Q: How can a small helical binder grip a surface where greasy side chains lie among charged ones? That is the problem posed by this site on ribosomal protein S18-alanine N-acetyltransferase from a Clostridiaceae bacterium.

The target sequence: MIQKVQIRPATTRDLVSIVEIYLEVFEKKVGGVSIARDFQEAEAESPYALLYFVAEADFNVLGYISACQLTGVMDFYELGVRPEARKRGIGRLLMNKIINEACSRQIDLLMLEVAVTNSPAISLYEDFGFRVYGRRKHYYQDTGEDALLMRLDLDLETCLV

The starting minibinder: RKRLSYAAQEQFIQIVESFFIALQDFLKRVKDGDGDDEDNKKELRELKEKYTNQIDEFERQQQ

Backbone model:
């Protein structure tokens, strides 16, 4: 039957899997240094909080989500799910986890950027109540694509579940 | 995690960056059609194991 998927905080032992998923999903030629720096313990004592959660089944990391908190705002960075693990609701589980985490931290606002051509991600974010508030032309230097700027305003009723 | 020196932080960054570069190179070679499927699967597994072991050893040194 379908294996139980668990969402948990990432540790350094997850880094090999996270980097692999990053390269599988985003096909970027740069960025590995920033992932490594996100996991530096000294950075956890800065005014920023860096959050990584993994989706795991049978000791296999199937996806991850990352965000950075500064005060009452959370900037969502990345949501990556292994191609072979897609369409199992893992992206929704990870989104639920980061939203619940934001609520527990009394965050007022989640913000993100997404390529205008990434219809599956945009649809997922809209299902969670994110709304477009802007568009940045030529935001992605490697592709020249525009980004949609999306936000989710959190209040008591949004955080009830 | 406690009491990471600057040298330890740099070592950790180097391990992860080395893995990122090696994996990028591997994926490019696979996209270019180098090797057969079973050889590529074995190489990927060995690469992941190598860097998992380096991270495990790094963490042991910090405890």

A: It has to cover nonpolar groups while leaving charges access to water or a partner. Every structure and binding effect here is computed, not measured. Each step alters the best design so far, the incumbent, and is compared with it.

Q: Can you tell me whether changing the binder's Gln9 to Leu improves affinity?

A: No, predicted affinity drops. Gln9, in the first helix, rests against the target's Gln40, while the Leu variant cannot be placed reliably. The polar amide may suit that polar neighbour better. The starting design stays.

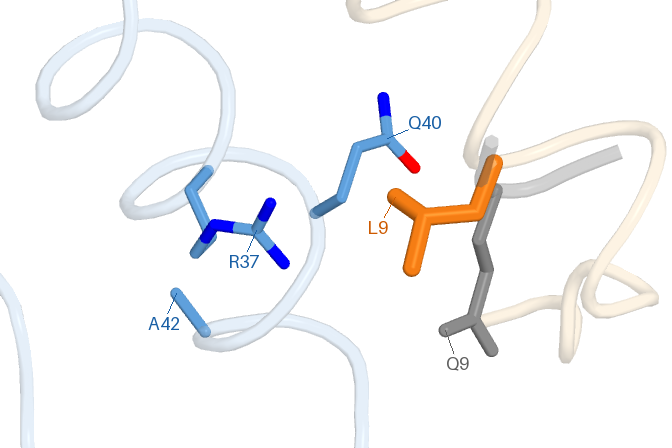
Gln9 to Leu near the target's Arg37, Gln40 and Ala42, with the old side chain gray, the new one orange and target residues blue. Only one of the repeated predictions is pictured each time, with dashes for its possible hydrogen bonds; the text follows the consensus of the predictions, so the two can differ.

Q: Would a variant with Phe12 to Leu and Glu17 to Asp be preferred over the incumbent?

A: Yes, it is predicted to bind better, and becomes the incumbent. Both replacements shorten first-helix side chains. Leu12 keeps the target's Thr12 and Leu15 but lets go of Gln40, and Asp17 still meets the target's Val33. A smaller residue may seat the helix more comfortably, though neither replacement can be credited alone.

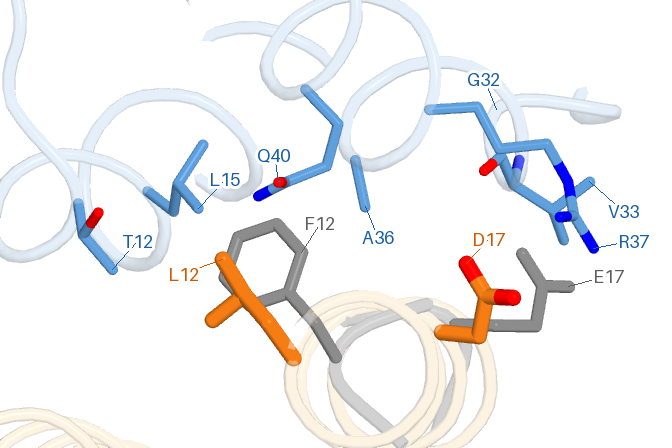
Phe12 to Leu and Glu17 to Asp, with the target's Thr12, Leu15, Val33 and Gln40.

Q: How should Leu4 to Lys rank against the incumbent?

A: About level in the predictions, so Leu4 stays. In the binder's opening loop, Leu4 leans on the target's Gln40, which Lys only grazes. The binder's Leu12 and Ile55 also lose the target's Thr12, at little apparent cost.

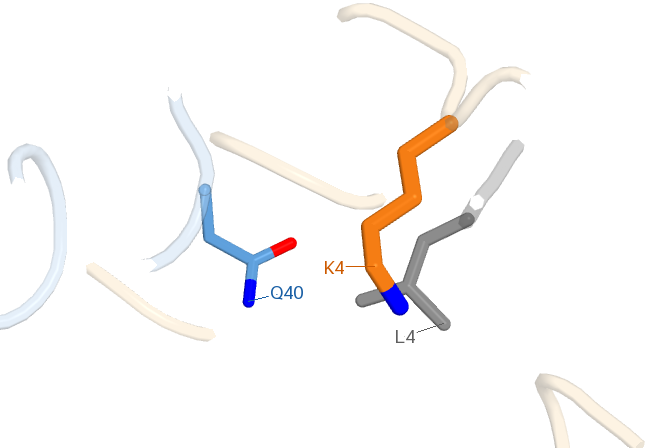
Leu4 to Lys beside the target's Gln40.

Q: Which way does affinity move with Leu12 to Phe and Phe20 to Tyr?

A: Sharply downward, as modelled, and both are discarded. Phe12 adds contact with the target's Ala36 and Gln40. Tyr20 keeps the first-helix ring against the target's Val19, Tyr22 and Leu23 and adds a hydrogen bond to its Lys28 backbone. Those gains don't explain the loss. Burying a hydroxyl could be costly, but the restored bulk at position 12 could also be responsible.

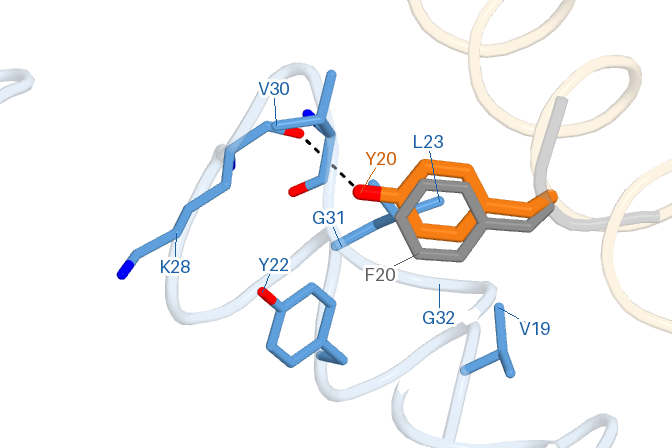
Phe20 to Tyr among the target's Val19, Tyr22, Leu23 and Lys28.

Q: True or false: Phe19 to Arg weakens binding.

A: True, predicted binding is far weaker, so Phe19 stays. Its ring, on the first helix, covers the target's Val16 and Val19, and with Arg no dependable complex emerges. Those valines probably offer a charged group nothing in return for the water it sheds.

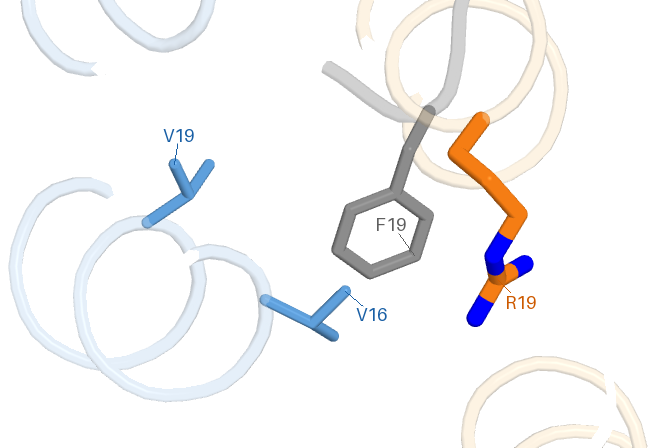
Phe19 to Arg by the target's Val16 and Val19.

Q: Any binding benefit from Ile13 to Leu with Tyr51 to Trp?

A: None, the pair is a large predicted liability and is dropped. Ile13, in the first helix, lies against the target's Ala36 and Arg37, while Tyr51, in the second, only brushes its Val16. The variant has no trustworthy placement, so either change of shape could be at fault.

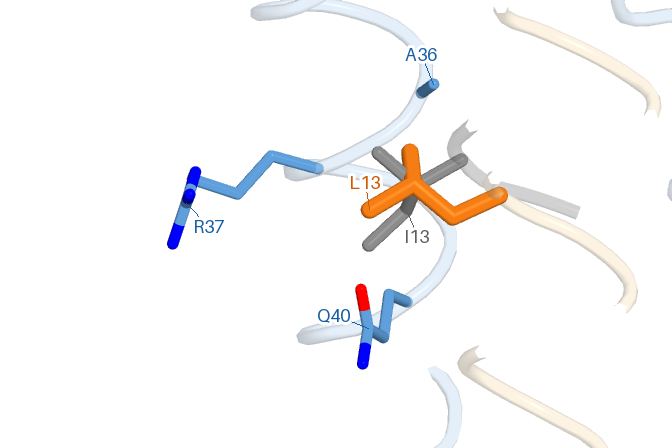
Ile13 to Leu near the target's Ala36, Arg37 and Gln40.

Q: Does Leu4 to Val together with Phe20 to Leu improve affinity?

A: No, computed affinity falls, and the incumbent stands. Val4 only skims the target's Gln40 and Glu43. Leu20 still reaches the target's Val19, Leu23 and Gly32 but loses Tyr22 and Val30. Since loosening position 4 was tolerated earlier, the missing ring is the likelier cause, though it isn't isolated.

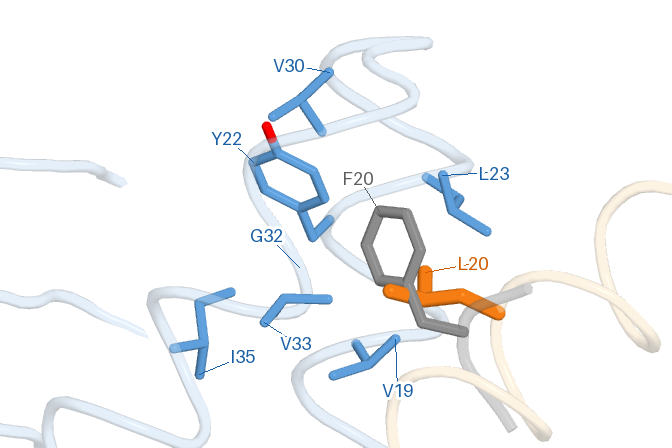
Phe20 to Leu among the target's Val19, Tyr22, Leu23, Val30 and Gly32.

Q: Would Asp17 to Val with Gln24 to Trp be preferred?

A: No, the incumbent is predicted to bind better and is kept. Val17 meets the target's Val33, as Asp did. Gln24, further along the first helix, hardly reaches the target's Leu23, whereas Trp spreads over its Glu27, Lys28 and Lys29. The binder's Lys31 also gains a salt bridge to that Glu27. The contacts leave this decline unexplained.

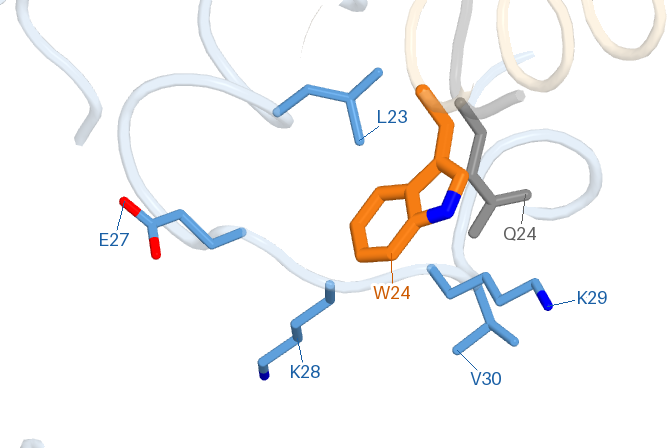
Gln24 to Trp beside the target's Leu23, Glu27, Lys28 and Lys29.

Q: Where does the binder's Leu23 to Ser rank?

A: Far below the incumbent in the predictions, so Leu stays. From the first helix it presses against the target's Glu20 and Leu23, while Ser keeps only a faint touch on the latter. A small polar residue probably leaves that greasy surface poorly covered.

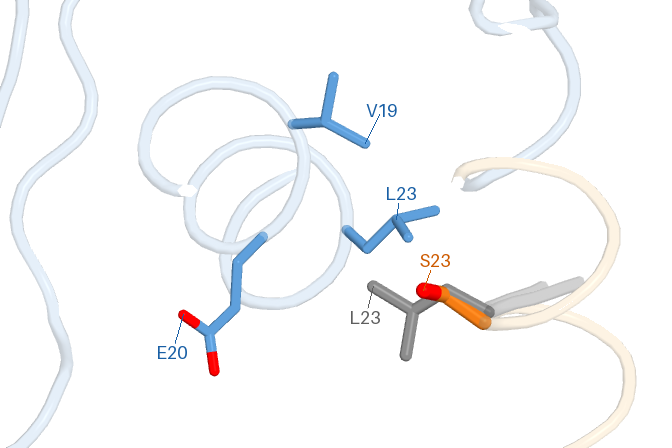
The binder's Leu23 to Ser, facing the target's Val19, Glu20 and Leu23.

Q: Which way does Arg1 to Ser move affinity?

A: Upward, by prediction, and Ser1 joins the incumbent. At the tip of the opening loop, either residue just grazes the target's Glu43. Elsewhere, the binder's Gln9 gains a backbone hydrogen bond to the target's Gln40, and Leu12 now touches that glutamine too. The benefit may be indirect, through a small change in seating.

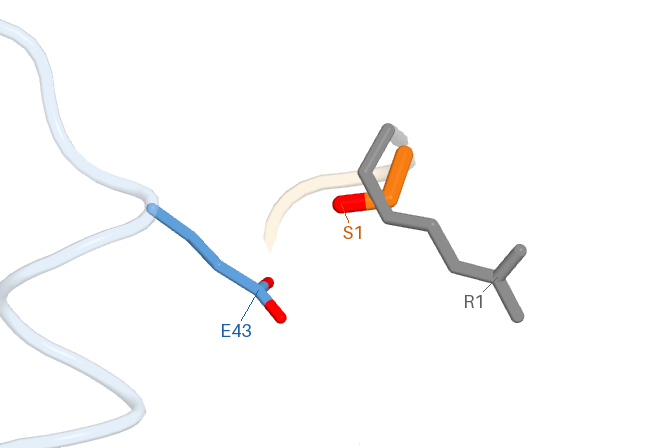
Arg1 to Ser near the target's Glu43.

Q: True or false: Tyr51 to Phe makes a weaker binder.

A: True, much weaker as modelled, so Tyr51 stays. Removing only its hydroxyl leaves the complex without a reliable arrangement, which its faint contact with the target's Val16 doesn't explain. Tyr might support the binder's own fold. This sensitivity also means the earlier loss with Trp51 can't be pinned on Leu13.

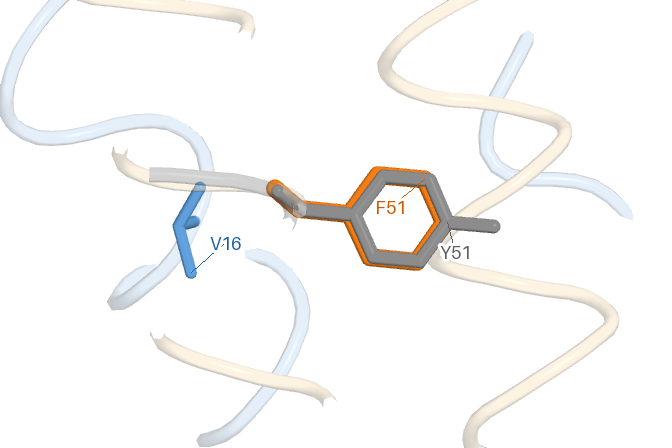
Tyr51 to Phe beside the target's Val16.

Q: Any benefit from Leu27 to Met with Glu59 to Leu?

A: Yes, a predicted benefit, and both are carried forward. Late in the first helix, Leu27 scarcely reaches the target's Leu23, while the longer, flexible Met settles against its Leu23 and Glu24. In the second helix, Leu59 gives up Glu's salt bridge to the target's Arg13 but still lies against Thr12 and Arg13. Better nonpolar contact may outweigh that ion pair, though the replacements aren't tested separately.

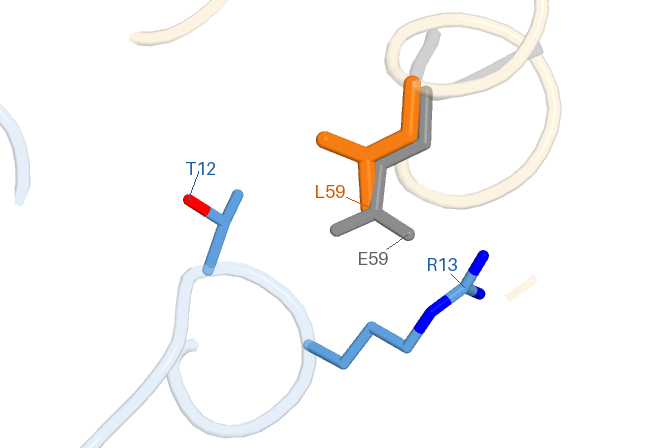
Glu59 to Leu against the target's Thr12 and Arg13.

Q: Can you tell me whether Leu12 to Glu with Phe19 to Asn improves affinity?

A: No, predicted affinity drops steeply, and neither is kept. Leu12 contacts the target's Thr12, Leu15 and Gln40, and Phe19 covers its Val16 and Val19. With polar groups at both positions, no convincing complex forms. That fits a need for nonpolar cover, as Arg19 suggested, without showing which replacement costs more.

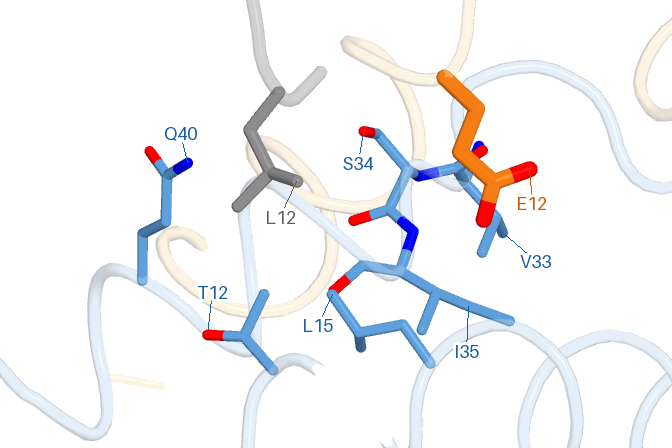
Leu12 to Glu, overlaid on the incumbent's pose, near the target's Thr12, Leu15 and Gln40.

Q: Would Ile13 to Ser with Asp56 to Tyr be preferred?

A: No, the incumbent is predicted to bind far better and remains. Ser13 nearly loses Ile's hold on the target's Ala36 and Arg37. Tyr56, in the second helix, touches the target's Arg13 but cannot form Asp's salt bridge. The binder's Leu12 and Ile55 also leave the target's Thr12, and Leu59 leaves Arg13. Lost bulk, lost charge or both may loosen this end.

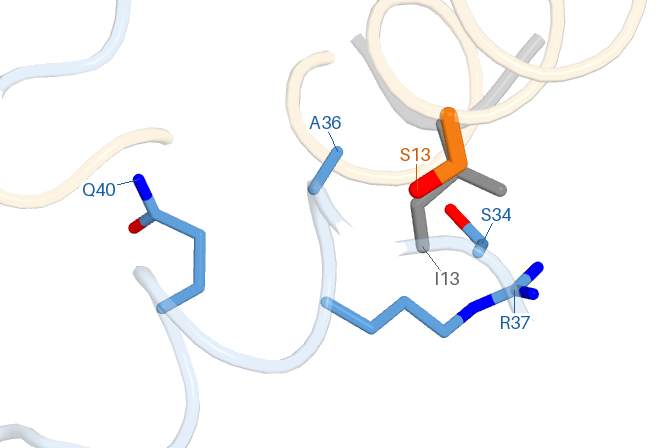
Ile13 to Ser by the target's Ser34, Ala36 and Arg37.

Q: How does Thr52 to Phe rank?

A: Far below the incumbent, as computed, so Thr52 stays. This second-helix residue only skims the target's Val16, and the Phe variant finds no credible binding position. There may be too little room for a ring.

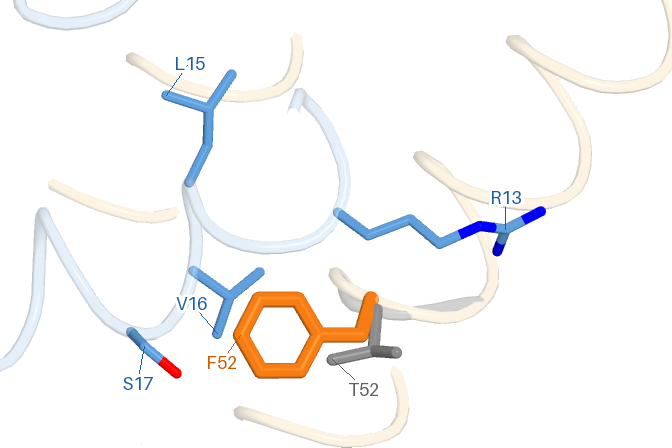
Thr52 to Phe, overlaid on the incumbent's pose, near the target's Arg13, Leu15, Val16 and Ser17.

Q: Which way does affinity go with Leu44 to Lys?

A: Upward in the predictions, making this the incumbent. Leu44, in the second helix, hardly meets the target's Glu20. Lys lies along it and forms salt bridges with both Glu20 and Glu24. A long, positive side chain plausibly suits this acidic patch as a hydrocarbon cannot.

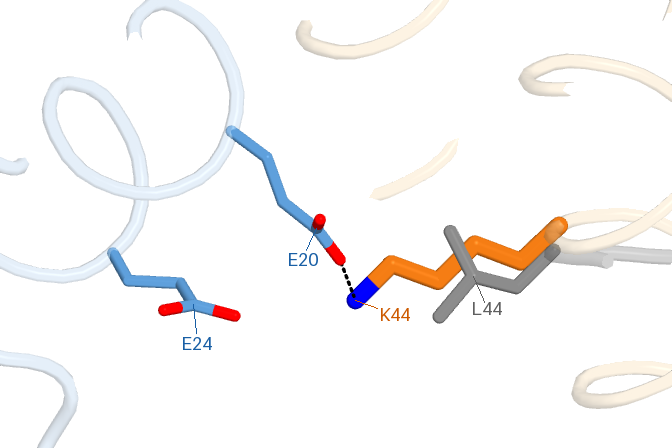
Leu44 to Lys facing the target's Glu20 and Glu24.

Q: True or false: Lys44 to Arg weakens binding.

A: False, predicted binding barely shifts, and Lys44 is retained. Arg makes the same salt bridges to the target's Glu20 and Glu24, while the binder's Gln9 picks up a backbone hydrogen bond to the target's Gln40. Positive charge and reach seem to matter more than which group supplies them.

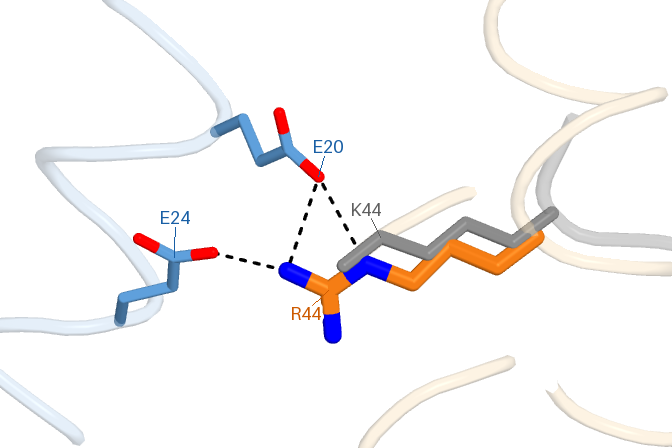
Lys44 to Arg facing the target's Glu20 and Glu24.

Q: Any benefit from Lys2 to Met?

A: No predicted benefit or harm, so Lys2 stays. From the opening loop it forms a salt bridge with the target's Glu43, whereas Met makes no lasting contact. An ion pair on a loop, probably exposed to water, may contribute little.

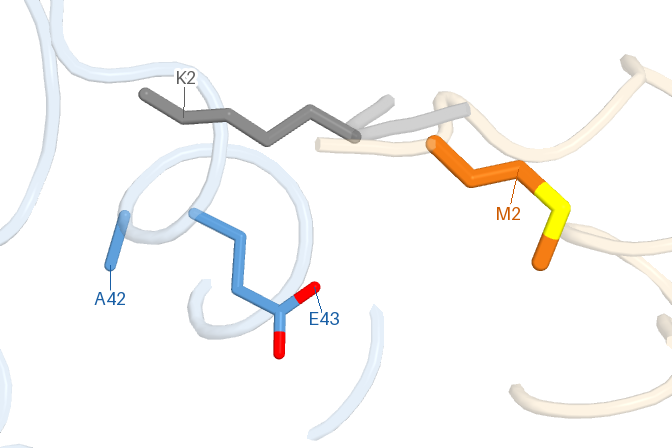
Lys2 to Met near the target's Ala42 and Glu43.

Q: Which design comes out best overall?

A: The one combining Arg1 to Ser, Phe12 to Leu, Glu17 to Asp, Leu27 to Met, Leu44 to Lys and Glu59 to Leu. It is predicted to bind far better than the start, with a confidently modelled interface.

Its sequence: SKRLSYAAQEQLIQIVDSFFIALQDFMKRVKDGDGDDEDNKKEKRELKEKYTNQIDEFLRQQQ

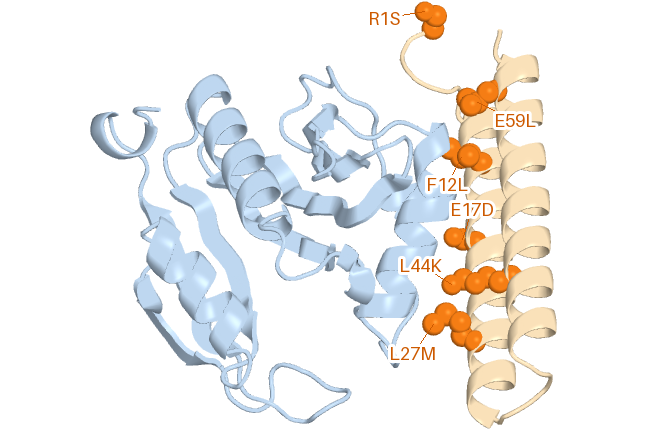
The whole final complex, with the target pale blue, the binder pale orange and side chains that differ from the start as orange spheres.

Q: What does this target want from a binder?

A: The predictions favor a nonpolar face on the first helix. The binder's Phe19 covers the target's Val16 and Val19, Phe20 meets Val19, Tyr22 and Leu23, and the binder's Leu23 lies against Glu20 and Leu23. Leu12 and Ile13 extend that face toward the target's Leu15 and Ala36, though their evidence, like Phe20's, comes from paired replacements. The same caution applies to Met27 and Leu59 at the edges.

Around that face, they favor complementary charges: Lys or Arg at binder position 44 for the target's Glu20 and Glu24, and probably Asp56 for its Arg13. In the opening loop, Ser is preferred to Arg at position 1, while positions 2 and 4 look more tolerant.

They disfavor polar replacements in the nonpolar face, Leu at position 9 and a ring at position 52. Tyr51 is best left intact despite its slight contact, and extra contacts alone, as with Tyr20 or Trp24, are no assurance of better predicted binding.